# Fitting a nanobody to a Rhizobium YraN family protein

How do you cover a greasy patch when charged groups lie all around it? Burying hydrocarbon is favorable, but any charge buried with it loses water and needs a partner. That was the problem at this site, formed by helices and strands of a YraN family protein from an unclassified Rhizobium. All structures and binding effects here were computed, not measured.

Target sequence: MTAPSRDRRRAFFRGHVAEHIAAFYLIAKGYRIMAMRYKTRSGEIDIIARKKDLAVFIEVKARASIEDGLNAVTAETQERIRRASDIWISRRPHPVDLGMRYDVLVVRPWRWPAHFISYF

Starting nanobody: QVQLVESGGGLVQAGGSLRLSCAASGSNIEATNQGWYRQAPGKQRELVATIFRAGGTLYADSVKGRFTISRDNAKNTVYLQMNSLKPEDTAVYYCRHSPAVDDSATKYWGQGTQVTVSS

Numbering runs sequentially along each chain, without an antibody scheme. Replacements always refer to the binder.

## 1. p.Phe52His

Phe52, in CDR2, lay against target Asp86, Ile89, Ser90 and Pro95. Relative to the starting design, p.Phe52His made a much poorer predicted binder. No reliable pose emerged, but a polar imidazole probably suited the hydrocarbon of Ile89 and Pro95 badly.

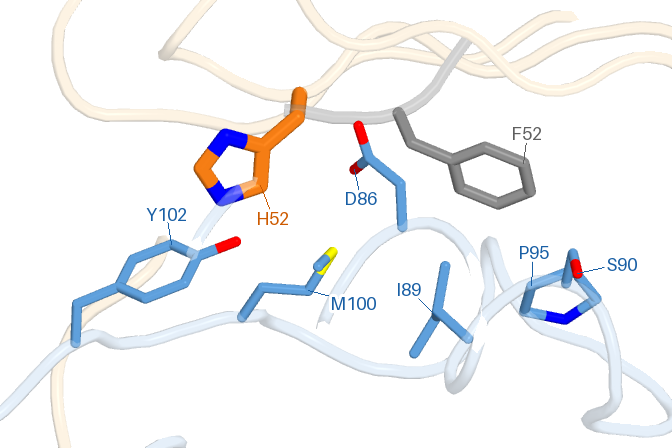
p.Phe52His near target Asp86, Ile89, Ser90 and Pro95, with the old side chain gray, the new one orange and target residues blue. Only one of the repeated predictions is pictured each time, with dashes for its possible hydrogen bonds; the text counts only contacts that most of the models share.

## 2. p.Asn33Tyr

Asn33, in CDR1, hydrogen-bonded to the backbone of target Leu98 and touched Met100. The binder with p.Asn33Tyr was expected to bind far less avidly than the starting design. It could not be placed with confidence; perhaps the ring was too bulky so near the target backbone.

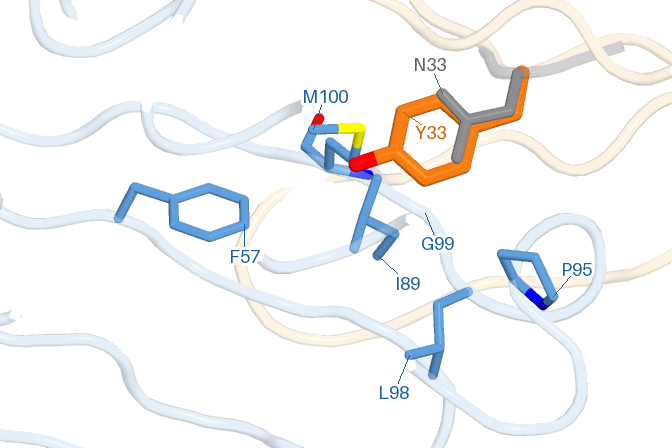
p.Asn33Tyr laid onto the earlier pose, near target Pro95, Leu98 and Met100.

## 3. p.Pro99Ala

Pro99, in CDR3, only grazed target Asp53 and the stretch from Val96 to Gly99. The call for p.Pro99Ala was that predicted binding went up, making this the best design so far.

Ala99 had no lasting contact, but its neighbors shifted. Binder Ser98 gained a hydrogen bond to the target's Val96 backbone, Asp103 to target Tyr31, and the Asp102 backbone to target Arg101, which binder Val101 stopped touching. Removing proline's constraint likely let the loop settle better.

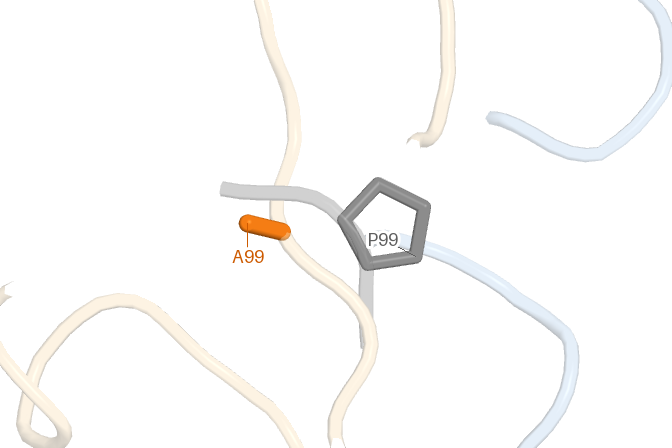
p.Pro99Ala, with the old binder laid onto the new pose and no target residue close enough to draw.

## 4. p.Arg53Glu

Arg53, in CDR2, touched target Met100 and Tyr102 and hydrogen-bonded to the Met100 backbone, while its own backbone bonded to target Asp86. It also sat near the like charge of target Arg82. The predicted affinity with p.Arg53Glu trailed that of the best design so far.

Glu53 formed a salt bridge with Arg82 but lost the Met100 hydrogen bond. The ion pair may not have repaid the cost of desolvating a carboxylate beside Met100 and Tyr102.

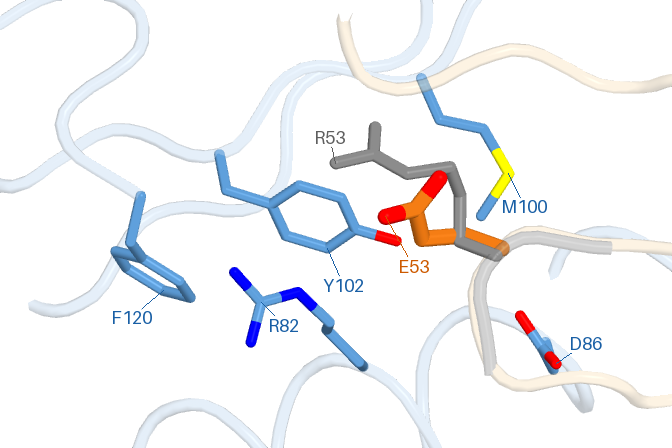
p.Arg53Glu among target Arg82, Asp86, Met100 and Tyr102.

## 5. p.Ala31Asn

Ala31, in CDR1, had no persistent contact with the target. I'd call p.Ala31Asn about neutral for predicted binding, and it was not kept. The new amide found no partner either.

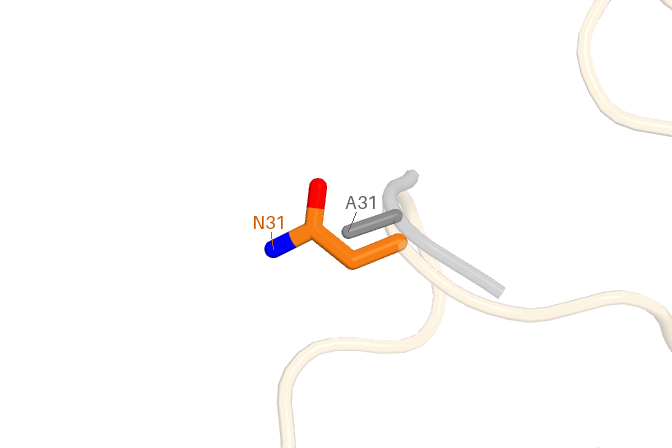
p.Ala31Asn, with no target residue close enough to draw.

## 6. p.Ala54Val + p.Lys107Glu

Ala54, in CDR2, rested against target Arg82 and Arg83, its backbone bonded to Asp86. Lys107, in CDR3, paired with target Asp53 and touched Asp97. In silico, the replacements lowered affinity sharply, leaving no dependable pose. Valine may have crowded the helix, or glutamate repelled the aspartates; this variant could not separate the two.

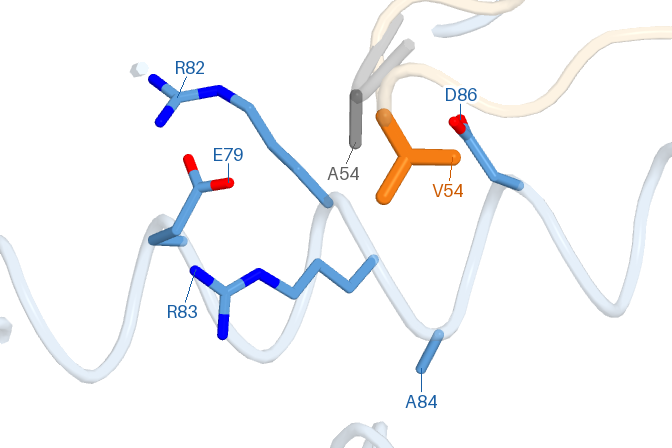
p.Ala54Val laid onto the earlier pose, near target Arg82, Arg83 and Asp86.

## 7. p.Thr50Ile + p.Ser104Gly

Thr50, in CDR2, touched target Val96, and Ser104, in CDR3, skimmed target Leu54. Relative to the best design so far, the pair made a poorer predicted binder.

Ile50 added contact with target Pro95. However, binder Asp103 lost its bonds to target Tyr31 and Arg101, and binder Arg53 its bond to the Met100 backbone. Those losses may have outweighed the added packing, though neither replacement could be singled out.

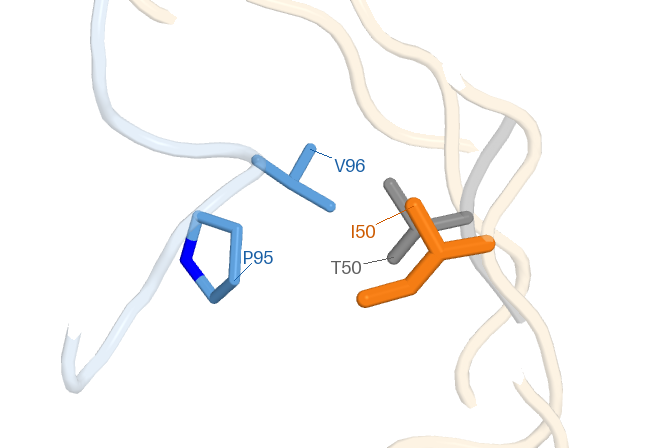
p.Thr50Ile beside target Pro95 and Val96.

## 8. p.Arg53Tyr

Binder Arg53 still lay near target Arg82, against Met100 and Tyr102. With p.Arg53Tyr, the binder was expected to bind less avidly than the best design so far. Tyrosine touched all three but lost the hydrogen bond to the Met100 backbone. Removing the repulsion was evidently not enough, perhaps because a large, rigid ring fitted awkwardly.

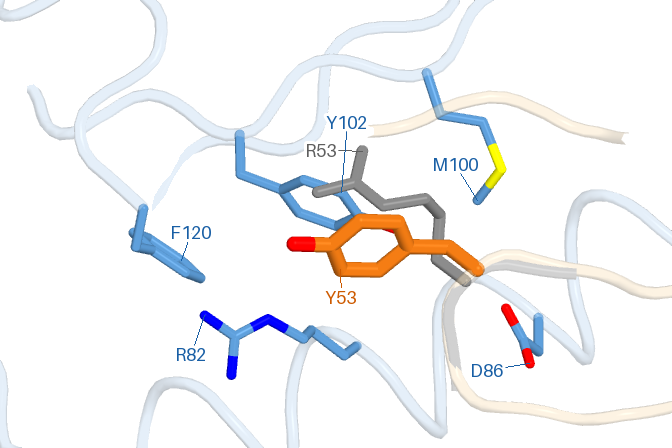
p.Arg53Tyr among target Arg82, Asp86, Met100 and Tyr102.

## 9. p.Ala100Glu

Ala100, in CDR3, brushed target Leu54, Met100 and Arg101. For p.Ala100Glu, the computed call was that binding went down. Glu100 met Leu54 and made a salt bridge with Arg101, but the backbone of binder Asp102 lost its bond to that arginine. The new pairing seemingly came at an existing one's expense.

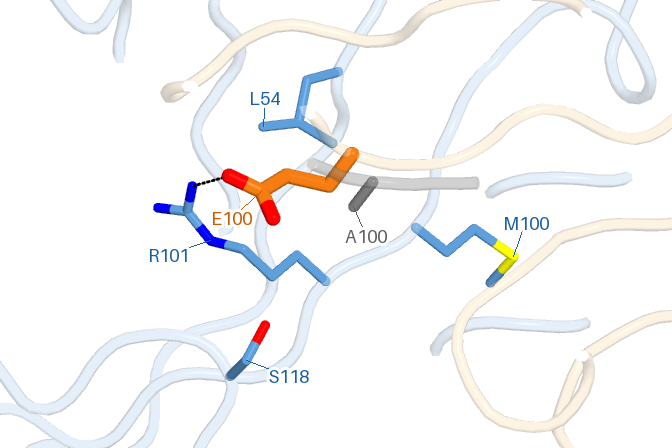
p.Ala100Glu near target Leu54, Met100 and Arg101.

## 10. p.Arg53Val

The long side chain of binder Arg53 reached the target's Met100 backbone while carrying its charge close to Arg82. The predicted affinity with p.Arg53Val far exceeded that of the best design so far, which it replaced.

Val53 touched target Arg82, Met100 and Tyr102 and kept its backbone bond to Asp86. Binder Ser98 gained contact with target Leu98 and a bond to the Asp97 backbone, while binder Asn33 switched its backbone partner from Leu98 to Pro95. Since glutamate and tyrosine touched the same residues and fared worse, the likely advantage was a compact apolar group with no charge to bury.

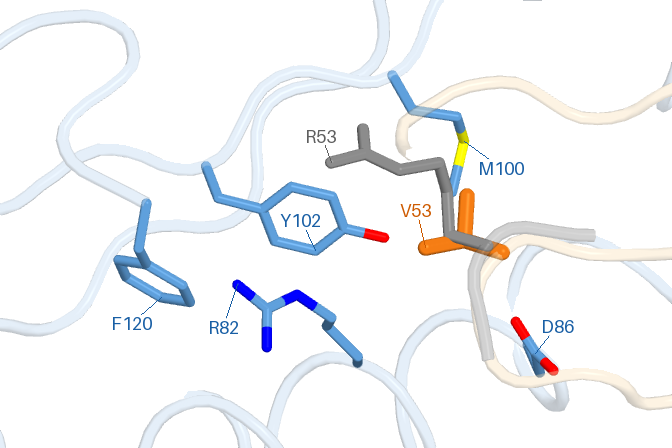
p.Arg53Val among target Arg82, Asp86, Met100 and Tyr102.

## 11. p.Ser98Gly + p.Ser104Asp

Ser98, in CDR3, hydrogen-bonded to the backbone of target Val96 and Asp97 and touched Leu98; binder Ser104 grazed target Leu54. I'd call the pair a heavy loser for predicted binding. No trustworthy pose resulted. Losing the Ser98 hydroxyl was a plausible cause, but the added acid could also have contributed.

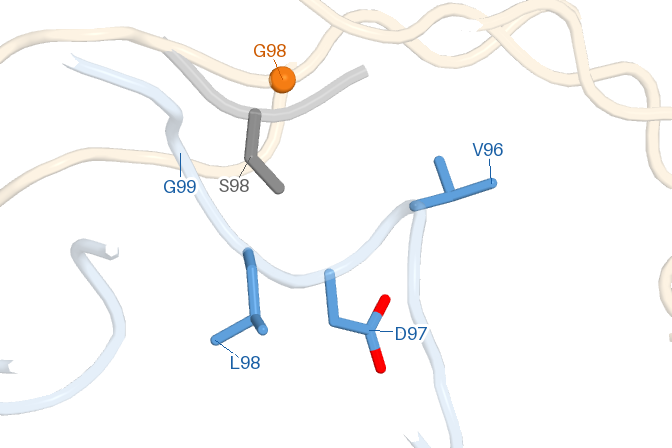
p.Ser98Gly beside target Val96, Asp97, Leu98 and Gly99.

## 12. p.Ala100Pro

Binder Ala100 now lightly touched target Leu54 and Met100. In silico, p.Ala100Pro lowered affinity. Proline made the same glancing contacts, so these did not explain the result; its ring may have restricted the loop.

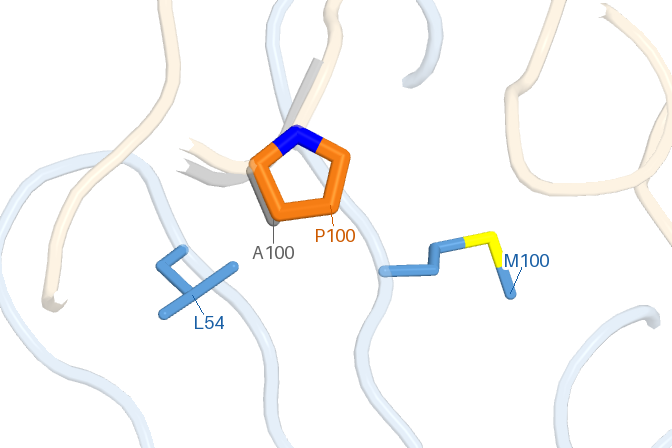
p.Ala100Pro near target Leu54 and Met100.

## 13. p.Lys107Asp

Binder Lys107 formed a salt bridge with target Asp53 and lay against Asp97. Relative to the best design so far, p.Lys107Asp made a much poorer predicted binder.

Asp107 held no stable contact. Among other shifts, binder Phe52 left target Ser90 and binder Arg96 stopped resting on target Val96. An acid facing acids was the likely trouble, consistent with variant 6.

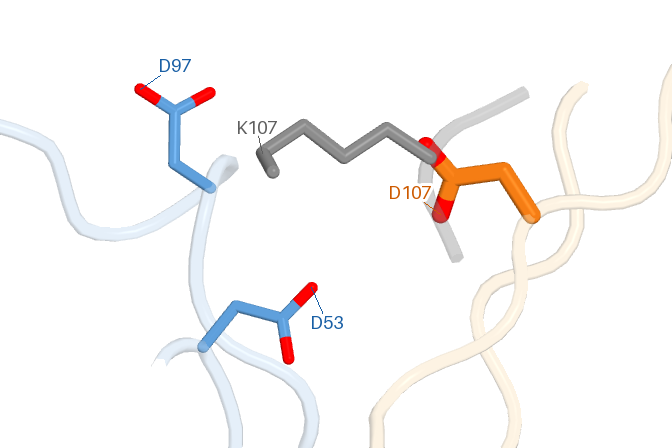
p.Lys107Asp near target Asp53 and Asp97.

## 14. p.Phe52Trp + p.Ser98Gly

Binder Phe52 covered target Asp86, Ile89, Ser90 and Pro95, while binder Ser98 bonded to the Val96 and Asp97 backbone. The variant was expected to bind far less avidly than the best design so far, and had no credible pose. It shared p.Ser98Gly with variant 11, casting suspicion on glycine without clearing the larger indole.

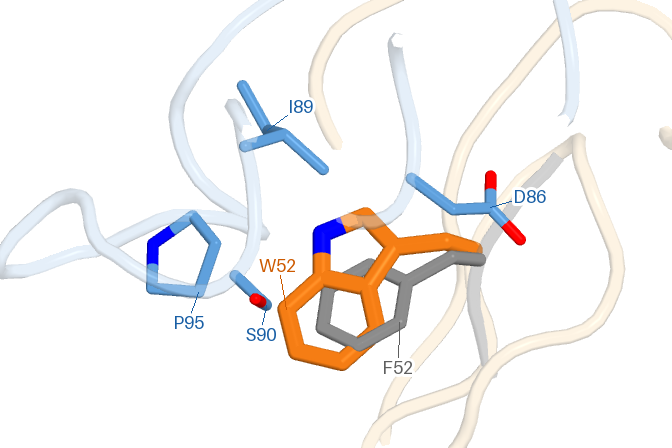
p.Phe52Trp laid onto the earlier pose, near target Asp86, Ile89, Ser90 and Pro95.

## 15. p.Gly56Ile + p.Ala105Pro

Gly56, in CDR2, made a backbone hydrogen bond to target Asp86, and Ala105, in CDR3, touched target Asp53. The call here was that predicted binding went steeply down.

Ile56 kept the bond and reached target Ile87, and Pro105 added target Leu54. Yet binder Ser98 lost hold of target Asp97, and binder Arg96 of Val96. Proline may have distorted CDR3, or isoleucine displaced CDR2.

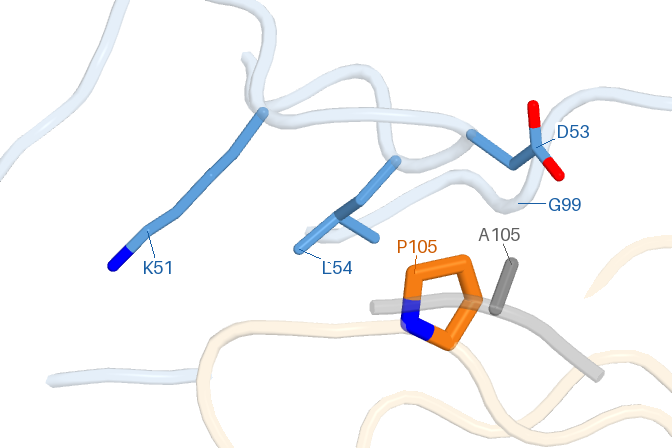
p.Ala105Pro near target Lys51, Asp53 and Leu54.

## 16. p.Gly56Ser + p.Ser104Lys

Binder Gly56 met target Asp86 through its backbone alone, and binder Ser104 skimmed target Leu54. The pair's predicted affinity exceeded that of the best design so far, and both replacements were carried forward.

Ser56 retained the backbone bond and added a side-chain hydrogen bond to Asp86, while Lys104 still only grazed Leu54. The hydroxyl offered the more visible explanation, but neither replacement was tested alone.

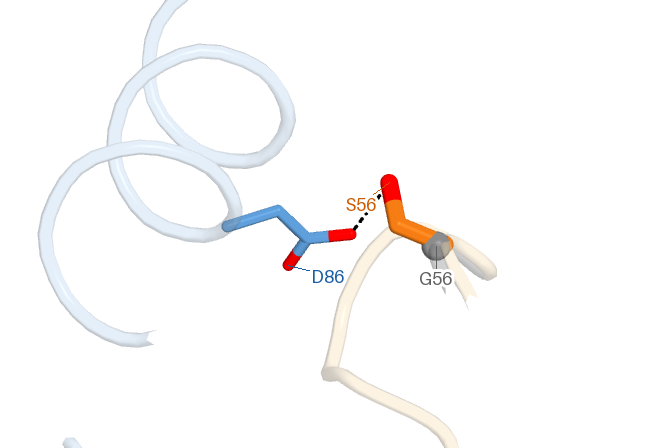
p.Gly56Ser beside target Asp86.

## 17. p.Phe52Leu + p.Lys104Gly

Binder Phe52 spanned the target surface from Asp86 to Pro95, and binder Lys104 brushed target Leu54. I'd call the pair roughly neutral for predicted binding, and it was not adopted.

Leu52 kept Asp86, Ile89 and Ser90 but not Pro95, and binder Leu58 reached target Ser90. Binder Asp103 lost its bonds to target Tyr31 and Arg101. Given the histidine result, hydrophobicity seemed to matter more than aromaticity at position 52.

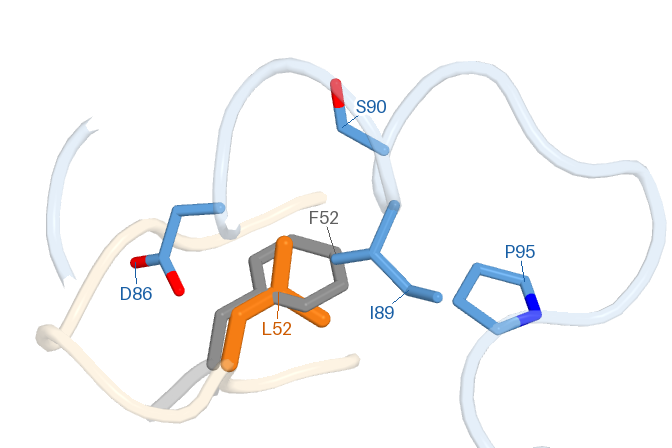
p.Phe52Leu near target Asp86, Ile89, Ser90 and Pro95.

## 18. p.Val101Thr

Binder Val101, in CDR3, no longer had a consistent target contact. In silico, p.Val101Thr left affinity about the same, so valine stayed. The similarly shaped threonine did not engage the target either.

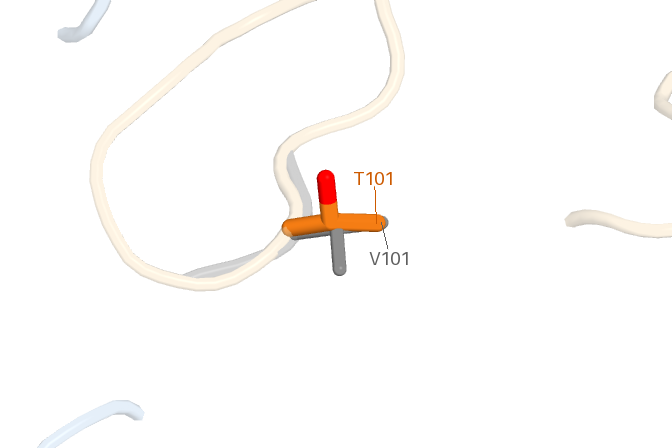
p.Val101Thr, with no target residue close enough to draw.

## 19. p.Glu30Arg + p.Lys104Gly

Glu30, in CDR1, had no regular target partner, and binder Lys104 grazed target Leu54. Relative to the best design so far, the pair made a poorer predicted binder. Arg30 found no partner, Gly104 still skimmed Leu54, and binder Leu58 gained target Ser90, so the contacts left the decline unexplained.

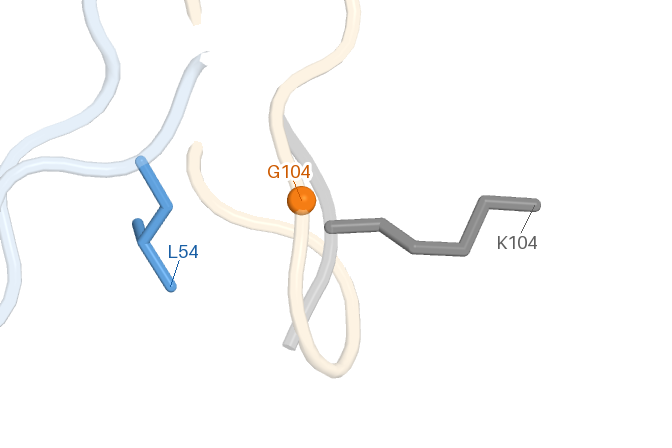
p.Lys104Gly near target Leu54.

## What this target wants

The best design overall was variant 16, carrying p.Arg53Val + p.Gly56Ser + p.Pro99Ala + p.Ser104Lys. It was predicted to bind far better than the start, with a confidently modelled interface.

Final nanobody: QVQLVESGGGLVQAGGSLRLSCAASGSNIEATNQGWYRQAPGKQRELVATIFVAGSTLYADSVKGRFTISRDNAKNTVYLQMNSLKPEDTAVYYCRHSAAVDDKATKYWGQGTQVTVSS

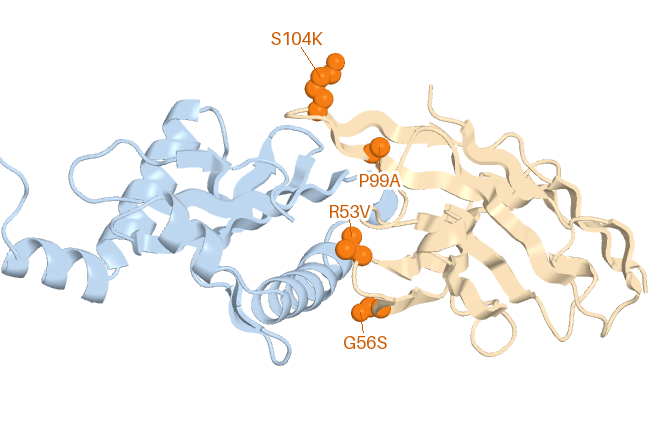
The final complex, with the target pale blue, the binder pale orange and side chains that differ from the start as orange spheres.

In CDR2, the predictions favored a hydrophobe at 52 over target Ile89, either phenylalanine or possibly leucine, and compact valine at 53 among target Arg82, Met100 and Tyr102. The binder backbone from 53 to 56 held target Asp86, joined by the Ser56 hydroxyl. Nearby, binder Asn33 and Thr50 covered target Met100 and Val96.

In CDR3, they favored a small hydrogen-bonding residue at 98, alanine at 99 and 100, and a positive charge at 107 facing target Asp53. Binder Arg96 paired with target Asp97, and binder Asp103 with target Lys51 and Arg101, though neither was varied.

They argued against histidine at 52, tyrosine at 33, long or bulky residues at 53, proline at 99 or 100, an acid at 107 and probably glycine at 98. Added glutamates at 53 and 100 each made a salt bridge yet lowered predicted affinity, so fit appeared to count for more than an extra ion pair.